# Reading the interface between a minibinder and a DUF7793 protein

The starting design is a 65-residue minibinder that rests its first and third helices against a largely helical patch of its target, a DUF7793 domain-containing protein from Flavobacterium.

Target sequence: MIMIENDNYKLWIDNGLLFSVFKKPTNMTLEDAKSAIELRHSISNNQRQYWCMDLRNLKDTSDEAKKYIDENGEEFLHACAMIVNSHLMKFMVKGFNRMKNRKIPIEIFSSETDAVNWLNKMKERKD

Starting binder: SEADIFDEGEKKLYKVIKKTMQEGLKNPGIRKVIRMAQDLAAAVKNPEKKQNYLNLIPEFRAKLQ

Modelled complex:
């Protein structure tokens, strides 16, 4: 199993999907966003990924970090499933993604099981 | 279409929530969010969208000071 991490963020590949989790409650700074994206690009090894992104420990993201993610965050991706733990977070993440012109399919879930199922369906459709 | 009309209402609700959170979750903003979510839930026919708006209400009621 391929895995990479820093102090607050972990990514790994399992069964052909890329996973990530915040290891602890995190207020993401610009430097955190740069480091997280660098780690993701590194583990992707120039291949586009089906990404299961667990956001349940992400508490806040600075404006500078959001801008960096908007500009740099979609490389090496086929699709992204985001996991959140509240109806408010689901509504806000959905609204944010509608306000942005995203290049890949993005969907929001309240469980890892549903996120993984969706990513596997996206992967099968691509094949 | 009905979907287009409620997309605009949903967008407005999103912006009001964002402003309310940026302003520190003061009671007048929280009450406005609750009222808008109630109004959208009452107006929309799509049951999934209706439930999504209804689900916001208890989360914002819990934030009242």
């Amino acid at each position: 199993m391929i895995m990479i991490e820093n102090d607050n963020y972990k990514l790994w590949i399992d069964n052909g999907l890329l996973f990530s989790v915040f290891k602890k409650p995190t207020n993401m700074t610009l430097e955190d966003a740069k480091s997280a994206i660098e780690l993701r690009h590194s583990i992707s090894n120039n291949q586009r990924q089906y990404w299961c992104m667990d956001l349940r420990n992400l508490k806040d993201t600075s404006d500078e970090a959001k801008k960096y993610i908007d500009e740099n965050g979609e490389e090496f991706l086929h699709a992204c499933a985001m996991i959140v733990n509240s109806h408010l977070m689901k509504f806000m993440v959905k609204g944010f993604n509608r306000m942005k012109n995203r290049k890949i399919p993005i969907e929001i879930f309240s469980s890892e099981t549903d996120a993984v199922n969706w990513l596997n369906k996206m992967k099968e459709r691509k094949d | 279409s009905e979907a287009d009309i409620f997309d605009e209402g949903e967008k407005k609700l999103y912006k009001v929530i964002k402003k309310t959170m940026q302003e520190g979750l003061k009671n007048p903003g929280i009450r406005k969010v609750i009222r808008m979510a109630q109004d959208l839930a009452a107006a929309v026919k799509n049951p999934e969208k209706k439930q999504n708006y209804l689900n916001l209400i208890p989360e914002f009621r819990a934030k009242l000071q």

All structures and binding effects described here are computed, not measured.

On binder helix 1, E10, L13, Y14 and I17 surround target F91. Y14 also covers target M92, G95, F96 and M99, while E10 forms a salt bridge with target R98 and binder K11 lies against target M99. On helix 3, Y53, N55, L56, E59 and F60 spread across target H87, L88 and F91. This design is the first baseline, meaning the best design so far, from which each mutant is made and against which it is judged.

## 1. E8P and Y14F

Would this mutant lose grip on the target?

Result: No, its predicted grip is about the same, so the baseline stays. Binder position 8 has no lasting target contact with either side chain. F14 covers the same hydrophobic patch as the tyrosine, suggesting that the ring matters more than its hydroxyl. Binder F6 also settles against target R98 and M99.

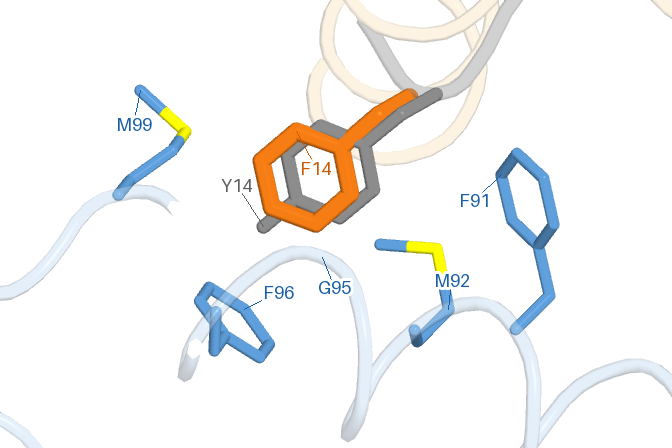
Y14F, with the old side chain gray, the new one orange, and target F91, M92, G95, F96 and M99 blue. The close-ups each come from a single predicted structure, whose polar contacts are dashed; the discussion ignores those that don't recur across predictions.

## 2. Q22K and N55D

What are Q22K and N55D likely to do to binding?

Result: Next to nothing is predicted, and neither is kept. Binder position 22 makes no steady contact before or after. D55 still touches target H87 but lacks the asparagine's hydrogen bond, which appears dispensable in this mutant.

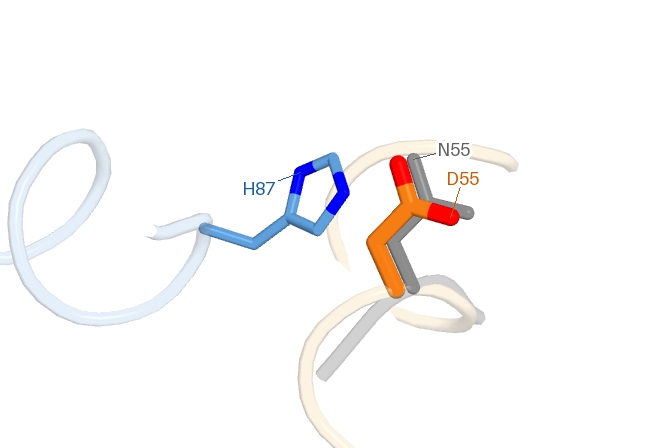
N55D beside target H87.

## 3. N55Q

How does N55Q change binding?

Result: It leaves predicted binding much as it is, and the baseline stands. Glutamine carries the same amide on a longer arm and preserves both the hydrogen bond and the packing with target H87, which probably explains the tie.

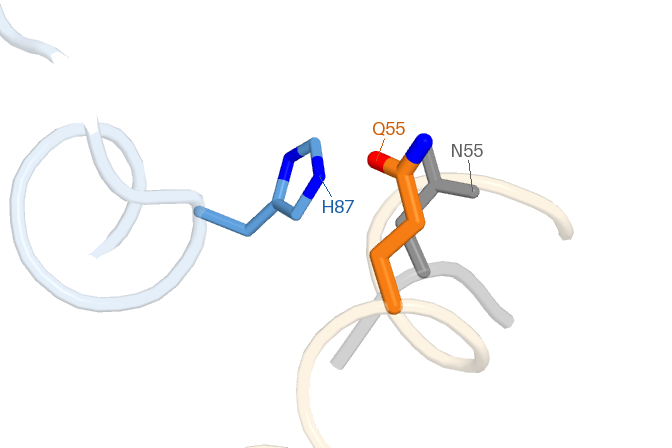
N55Q beside target H87.

## 4. L13K and Y53L

Would this mutant be preferred over the baseline for engaging the target?

Result: No, the baseline is predicted to bind far better and is retained. Binder L13 and Y53 meet target F91 from different helices, whereas the mutant cannot be placed reliably. A charge beside that nonpolar ring may be costly, as may losing an aromatic neighbour, but the effects cannot be separated.

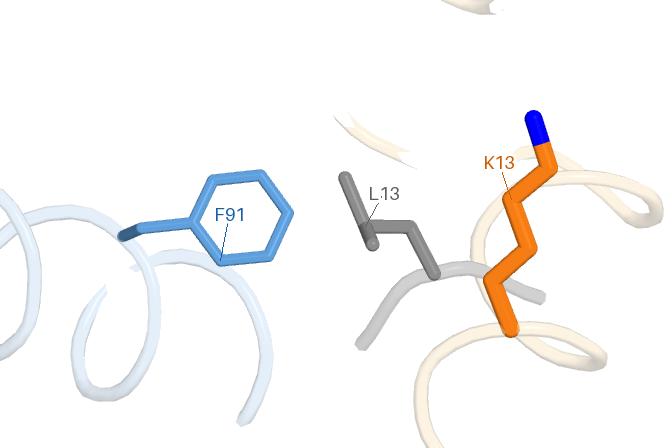
L13K near target F91, with the mutant laid onto the baseline's pose.

## 5. E10D and N55D

If these mutations were made, would the binder lose grip?

Result: Yes, its predicted grip loosens greatly, and the pair is dropped. In the baseline, E10 reaches target F91 and R98, and N55 hydrogen-bonds to target H87. The mutant has no dependable bound structure to explain the loss. N55D is tolerated alongside Q22K, so the shorter acid at position 10, or the combination, may be unsuitable in this background.

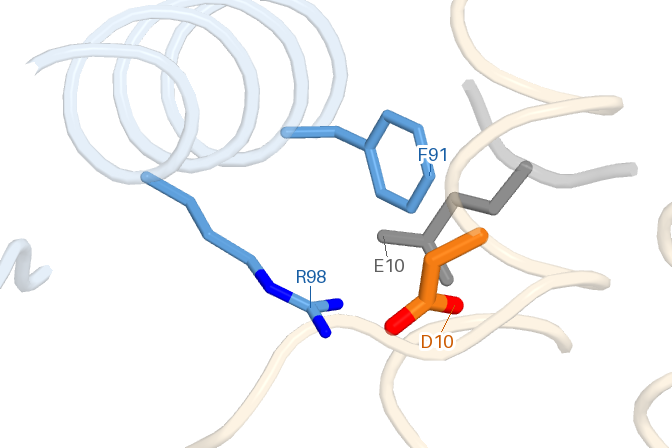
E10D with target F91 and R98.

## 6. K15F

What is K15F likely to do to binding?

Result: It is predicted to enhance it, and this mutant becomes the baseline. The lysine on helix 1 only grazes target M99, whereas phenylalanine rests against it. An aromatic ring suits methionine's flexible, nonpolar side chain, a plausible source of the gain. In the binder's opening loop, D4 also gains a salt bridge with target R98, and F6 meets target R98 and M99.

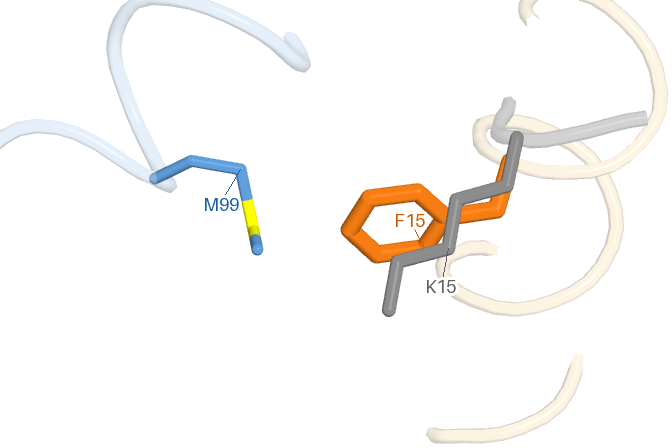
K15F beside target M99.

## 7. K18E

Briefly, how does K18E alter binding?

Result: Computed binding hardly moves, so the mutation is not adopted here. Binder K18 skims target M92. E18 forms a salt bridge with target K66 but approaches the negatively charged target D63, and binder D4 loses its bridge to target R98. These effects may cancel.

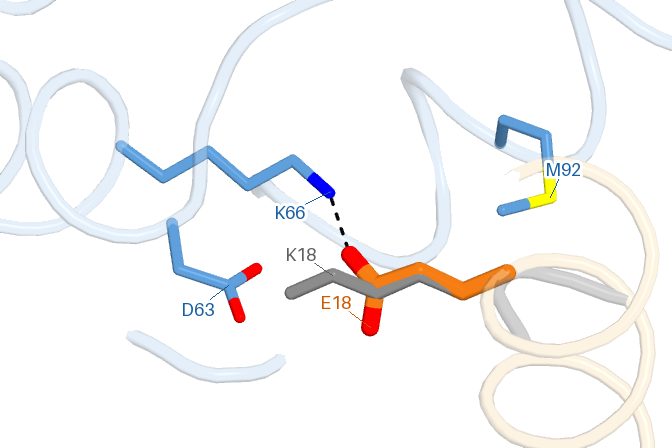
K18E with target D63, K66 and M92, with the old binder laid onto the new pose.

## 8. I5L

Would the I5L mutant be a better choice than the baseline?

Result: No, neither is predicted to bind better, and the baseline remains. I5, in the binder's loop, only brushes target R98, and leucine finds no steady partner. Exchanging similar side chains at the rim seems to matter little.

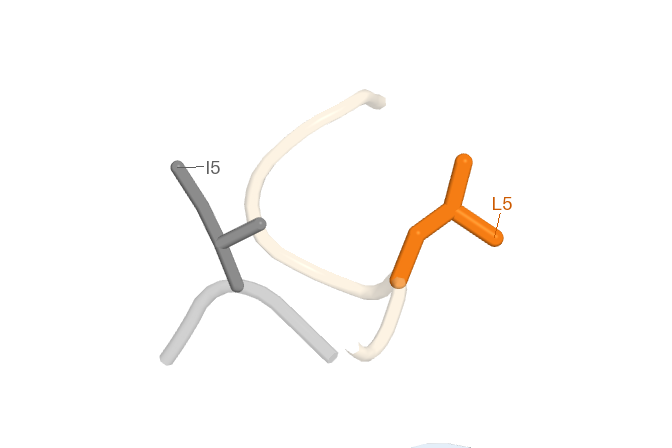
I5L, with the old binder laid onto the new pose and no target residue close enough to draw.

## 9. D4Y, K18Y and L56M

Would these mutations loosen the binder's hold?

Result: Yes, the modelled hold is far weaker, and none is kept. In the baseline, D4 pairs with target K94 and R98, K18 lies at the edge of target M92, and L56 sits against target L88 and F91. No trustworthy pose emerges for the mutant. Tyrosine cannot replace the aspartate's salt bridges, although either of the other mutations could also contribute.

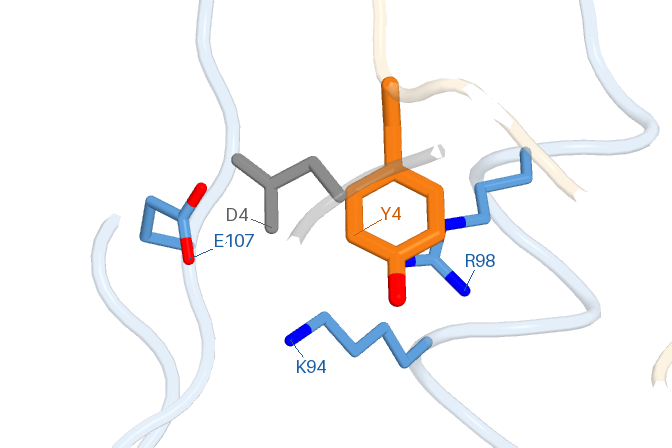
D4Y near target K94, R98 and E107, with the mutant laid onto the baseline's pose.

## 10. E10D and K18E

What are E10D and K18E likely to do together?

Result: They enhance predicted binding, and both enter the baseline. The shorter D10 gives up the bridge to target R98 and scarcely reaches target F91, while E18 pairs with target K66, near D63. Binder F6 now lies against target F91 and K94, and binder A3 makes a backbone hydrogen bond to that lysine. In exchange, binder D4, Y14 and Y53 ease away from target R98, F96 and F91 respectively.

K18E alone is neutral, and E10D fares badly with N55D on an earlier baseline, so context evidently matters. Perhaps the smaller residue 10 lets the loop settle closer here.

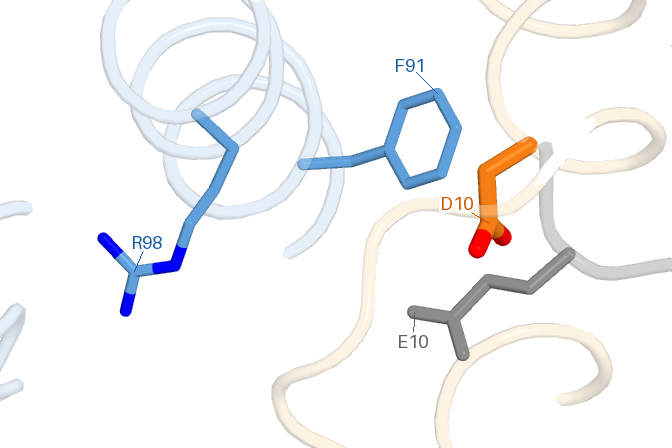
E10D with target F91 and R98.

## 11. K11L, Y53V and E59T

In short, how do these mutations change binding?

Result: They sharply erode predicted binding, so the baseline stays. There, K11 leans on target M99, Y53 just reaches target F91, and E59 hydrogen-bonds to the backbone of target H87 and L88. The mutant's placement is uncertain. Threonine is probably too short to make those bonds, but its share of the loss is unknown.

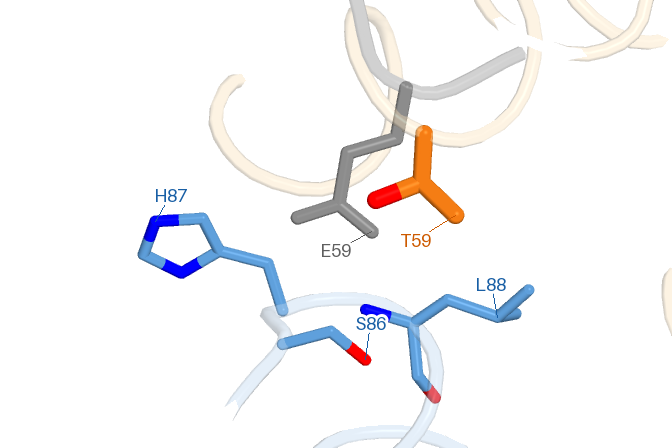
E59T near target S86, H87 and L88, with the mutant laid onto the baseline's pose.

## 12. F6S and E18W

Would this mutant be preferred over the baseline?

Result: No, the baseline is expected to bind far better and carries on. Binder F6 spans target F91, K94, G95, R98 and M99, and the small, polar serine keeps none of these contacts. W18 trades the salt bridge with target K66 for a glancing touch on target M92. New bridges from binder D7 and D10 to target R98 apparently cannot compensate.

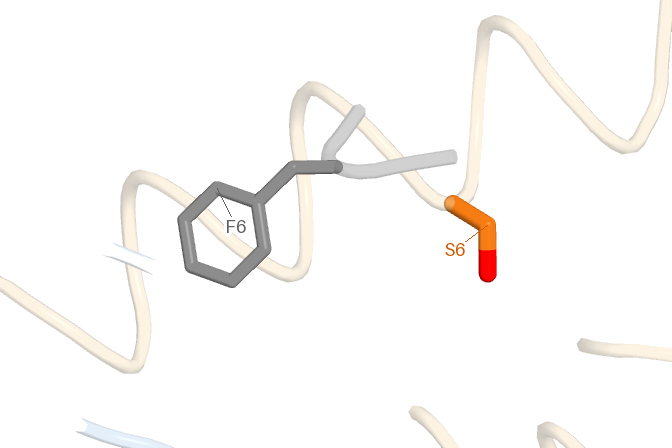
F6S, with the old binder laid onto the new pose and no target residue close enough to draw.

## 13. F6Q, Q22S and Y53F

If this mutant were made, would it lose grip?

Result: Yes, its computed grip slackens greatly, and it is set aside. No reliable bound arrangement is found. In the baseline, Q22 and Y53 only skim target D63 and F91 respectively, while F6 is extensively engaged. Replacing that ring with a polar amide is therefore the leading suspect, though it is not tested alone.

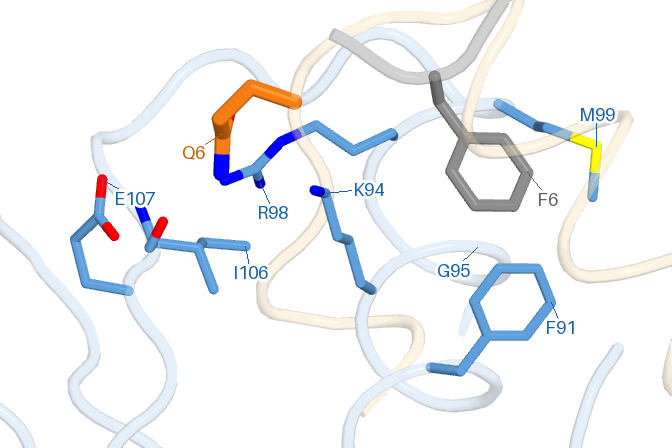
F6Q near target F91, K94, G95, R98, M99, I106 and E107, with the mutant laid onto the baseline's pose.

## 14. I5V, L13V and Q22K

What are these mutations likely to do to binding?

Result: They are predicted to strengthen it, and all three join the baseline. Binder V5 has no steady contact, and V13 retains the leucine's packing against target F91. K22 turns a faint touch on target D63 into a salt bridge. Binder D4 also pairs with target K94, and binder Y53 returns to target F91 as Y14 leaves it.

Q22K forms no such bridge in mutant 2. Here it may offset the repulsion between binder E18 and target D63, but the credit belongs to the set.

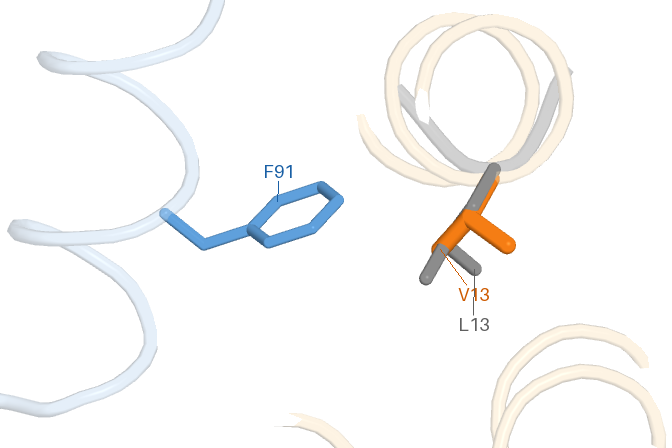
L13V beside target F91.

## 15. D10V and V13I

What do D10V and V13I do to binding?

Result: They erode modelled binding severely and are not kept. V10 nestles against target F91, K94 and R98, and I13 maintains contact with F91. However, binder A3 and D4 lose their polar links to target K94, and binder F6 leaves target F91. The added packing may come at the expense of the loop's fit.

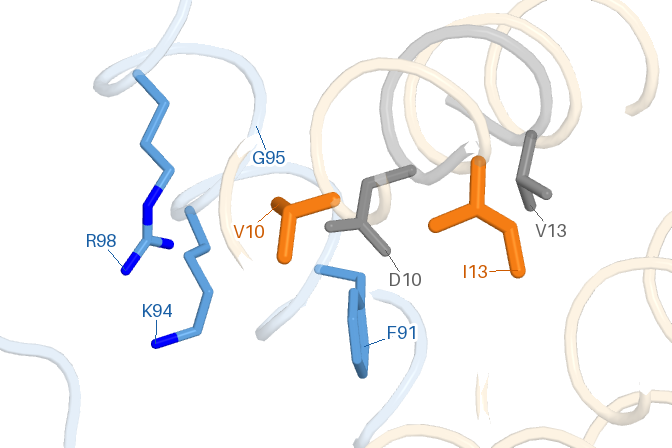
D10V and V13I with target F91, K94, G95 and R98.

## 16. F6V and E59Y

Would this mutant engage the target better than the baseline?

Result: No, predictions strongly favor the baseline, which is retained. The mutant has no convincing placement. Valine is hydrophobic but probably too small to cover the target surface beneath binder F6, and tyrosine lacks the carboxylate that binder E59 offers the backbone of target H87 and L88. Either loss could be responsible.

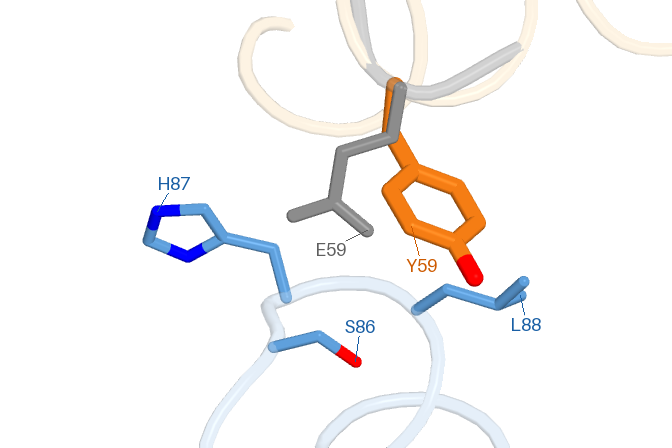
E59Y near target S86, H87 and L88, with the mutant laid onto the baseline's pose.

## 17. E18L, L56I and E59D

Would these mutations cost the binder its grip?

Result: Yes, its predicted grip is much looser, so the baseline holds. L18 gains contact with target M92 but forfeits the bridge to target K66. I56 keeps target H87 while losing L88 and F91. The shorter D59 bonds to the backbone of target L88 but no longer to that of H87. Even conservative changes in branching and reach may matter here, although none is isolated.

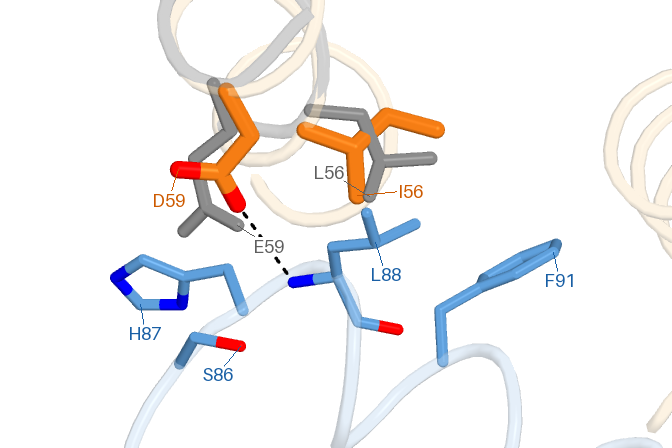
E59D and L56I with target S86, H87, L88 and F91.

## 18. D4T, Y14R and I17V

What is this combination likely to do to binding?

Result: It is expected to diminish it greatly, and the baseline is unchanged. How the mutant would sit is unclear. Threonine removes the charge that pairs with target K94, arginine brings a charge to the nonpolar patch around target M92 and F96, and valine offers less bulk to target L88, F91 and M92. Each could contribute.

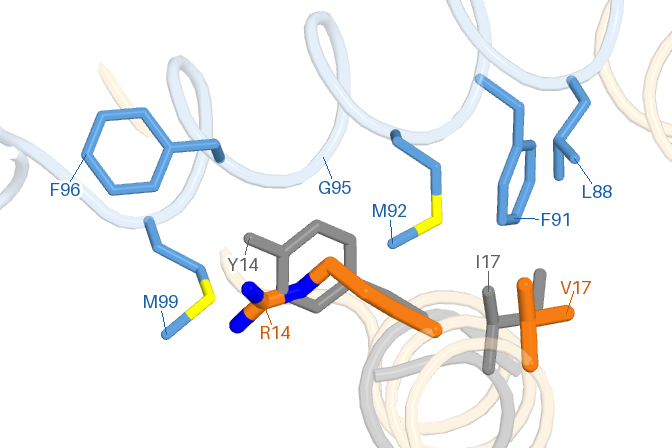
Y14R and I17V near target L88, F91, M92, G95, F96 and M99, with the mutant laid onto the baseline's pose.

## What this target wants from a binder

The best design is mutant 14, which carries I5V, E10D, L13V, K15F, K18E and Q22K. It is predicted to bind far better than the start, and its interface is modelled with confidence.

Final binder: SEADVFDEGDKKVYFVIEKTMKEGLKNPGIRKVIRMAQDLAAAVKNPEKKQNYLNLIPEFRAKLQ

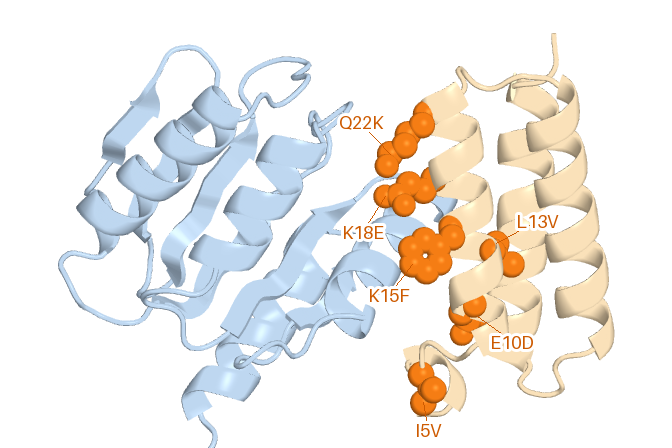
The whole final complex, with the target pale blue, the binder pale orange and the side chains that differ from the start shown as orange spheres.

The predictions favor a nonpolar cover over target L88, F91, M92, G95, F96 and M99. The binder supplies it with aromatic rings at positions 6, 14 and 15 and aliphatic side chains at 13, 17 and 56, supported by Y53 and F60. K15F is the only improvement traced to a single mutation.

Around this core, they favor well-placed polar groups. Binder E59 reaches the backbone of target H87 and L88, binder D4 pairs with target K94, and binder E18 and K22 complement target K66 and D63. A short acid at binder position 10 suits this arrangement, though not every background. Binder positions 5 and 8 appear tolerant, and 55 accepts either amide.

The changes to avoid are inferred from combined mutations: a small or polar residue at binder position 6, positive charge at 13 or 14, loss of the acid at 4, and replacement of L56 or E59. Extra hydrophobic contact also appears disfavored when it loosens the loop's contacts with target F91 and K94.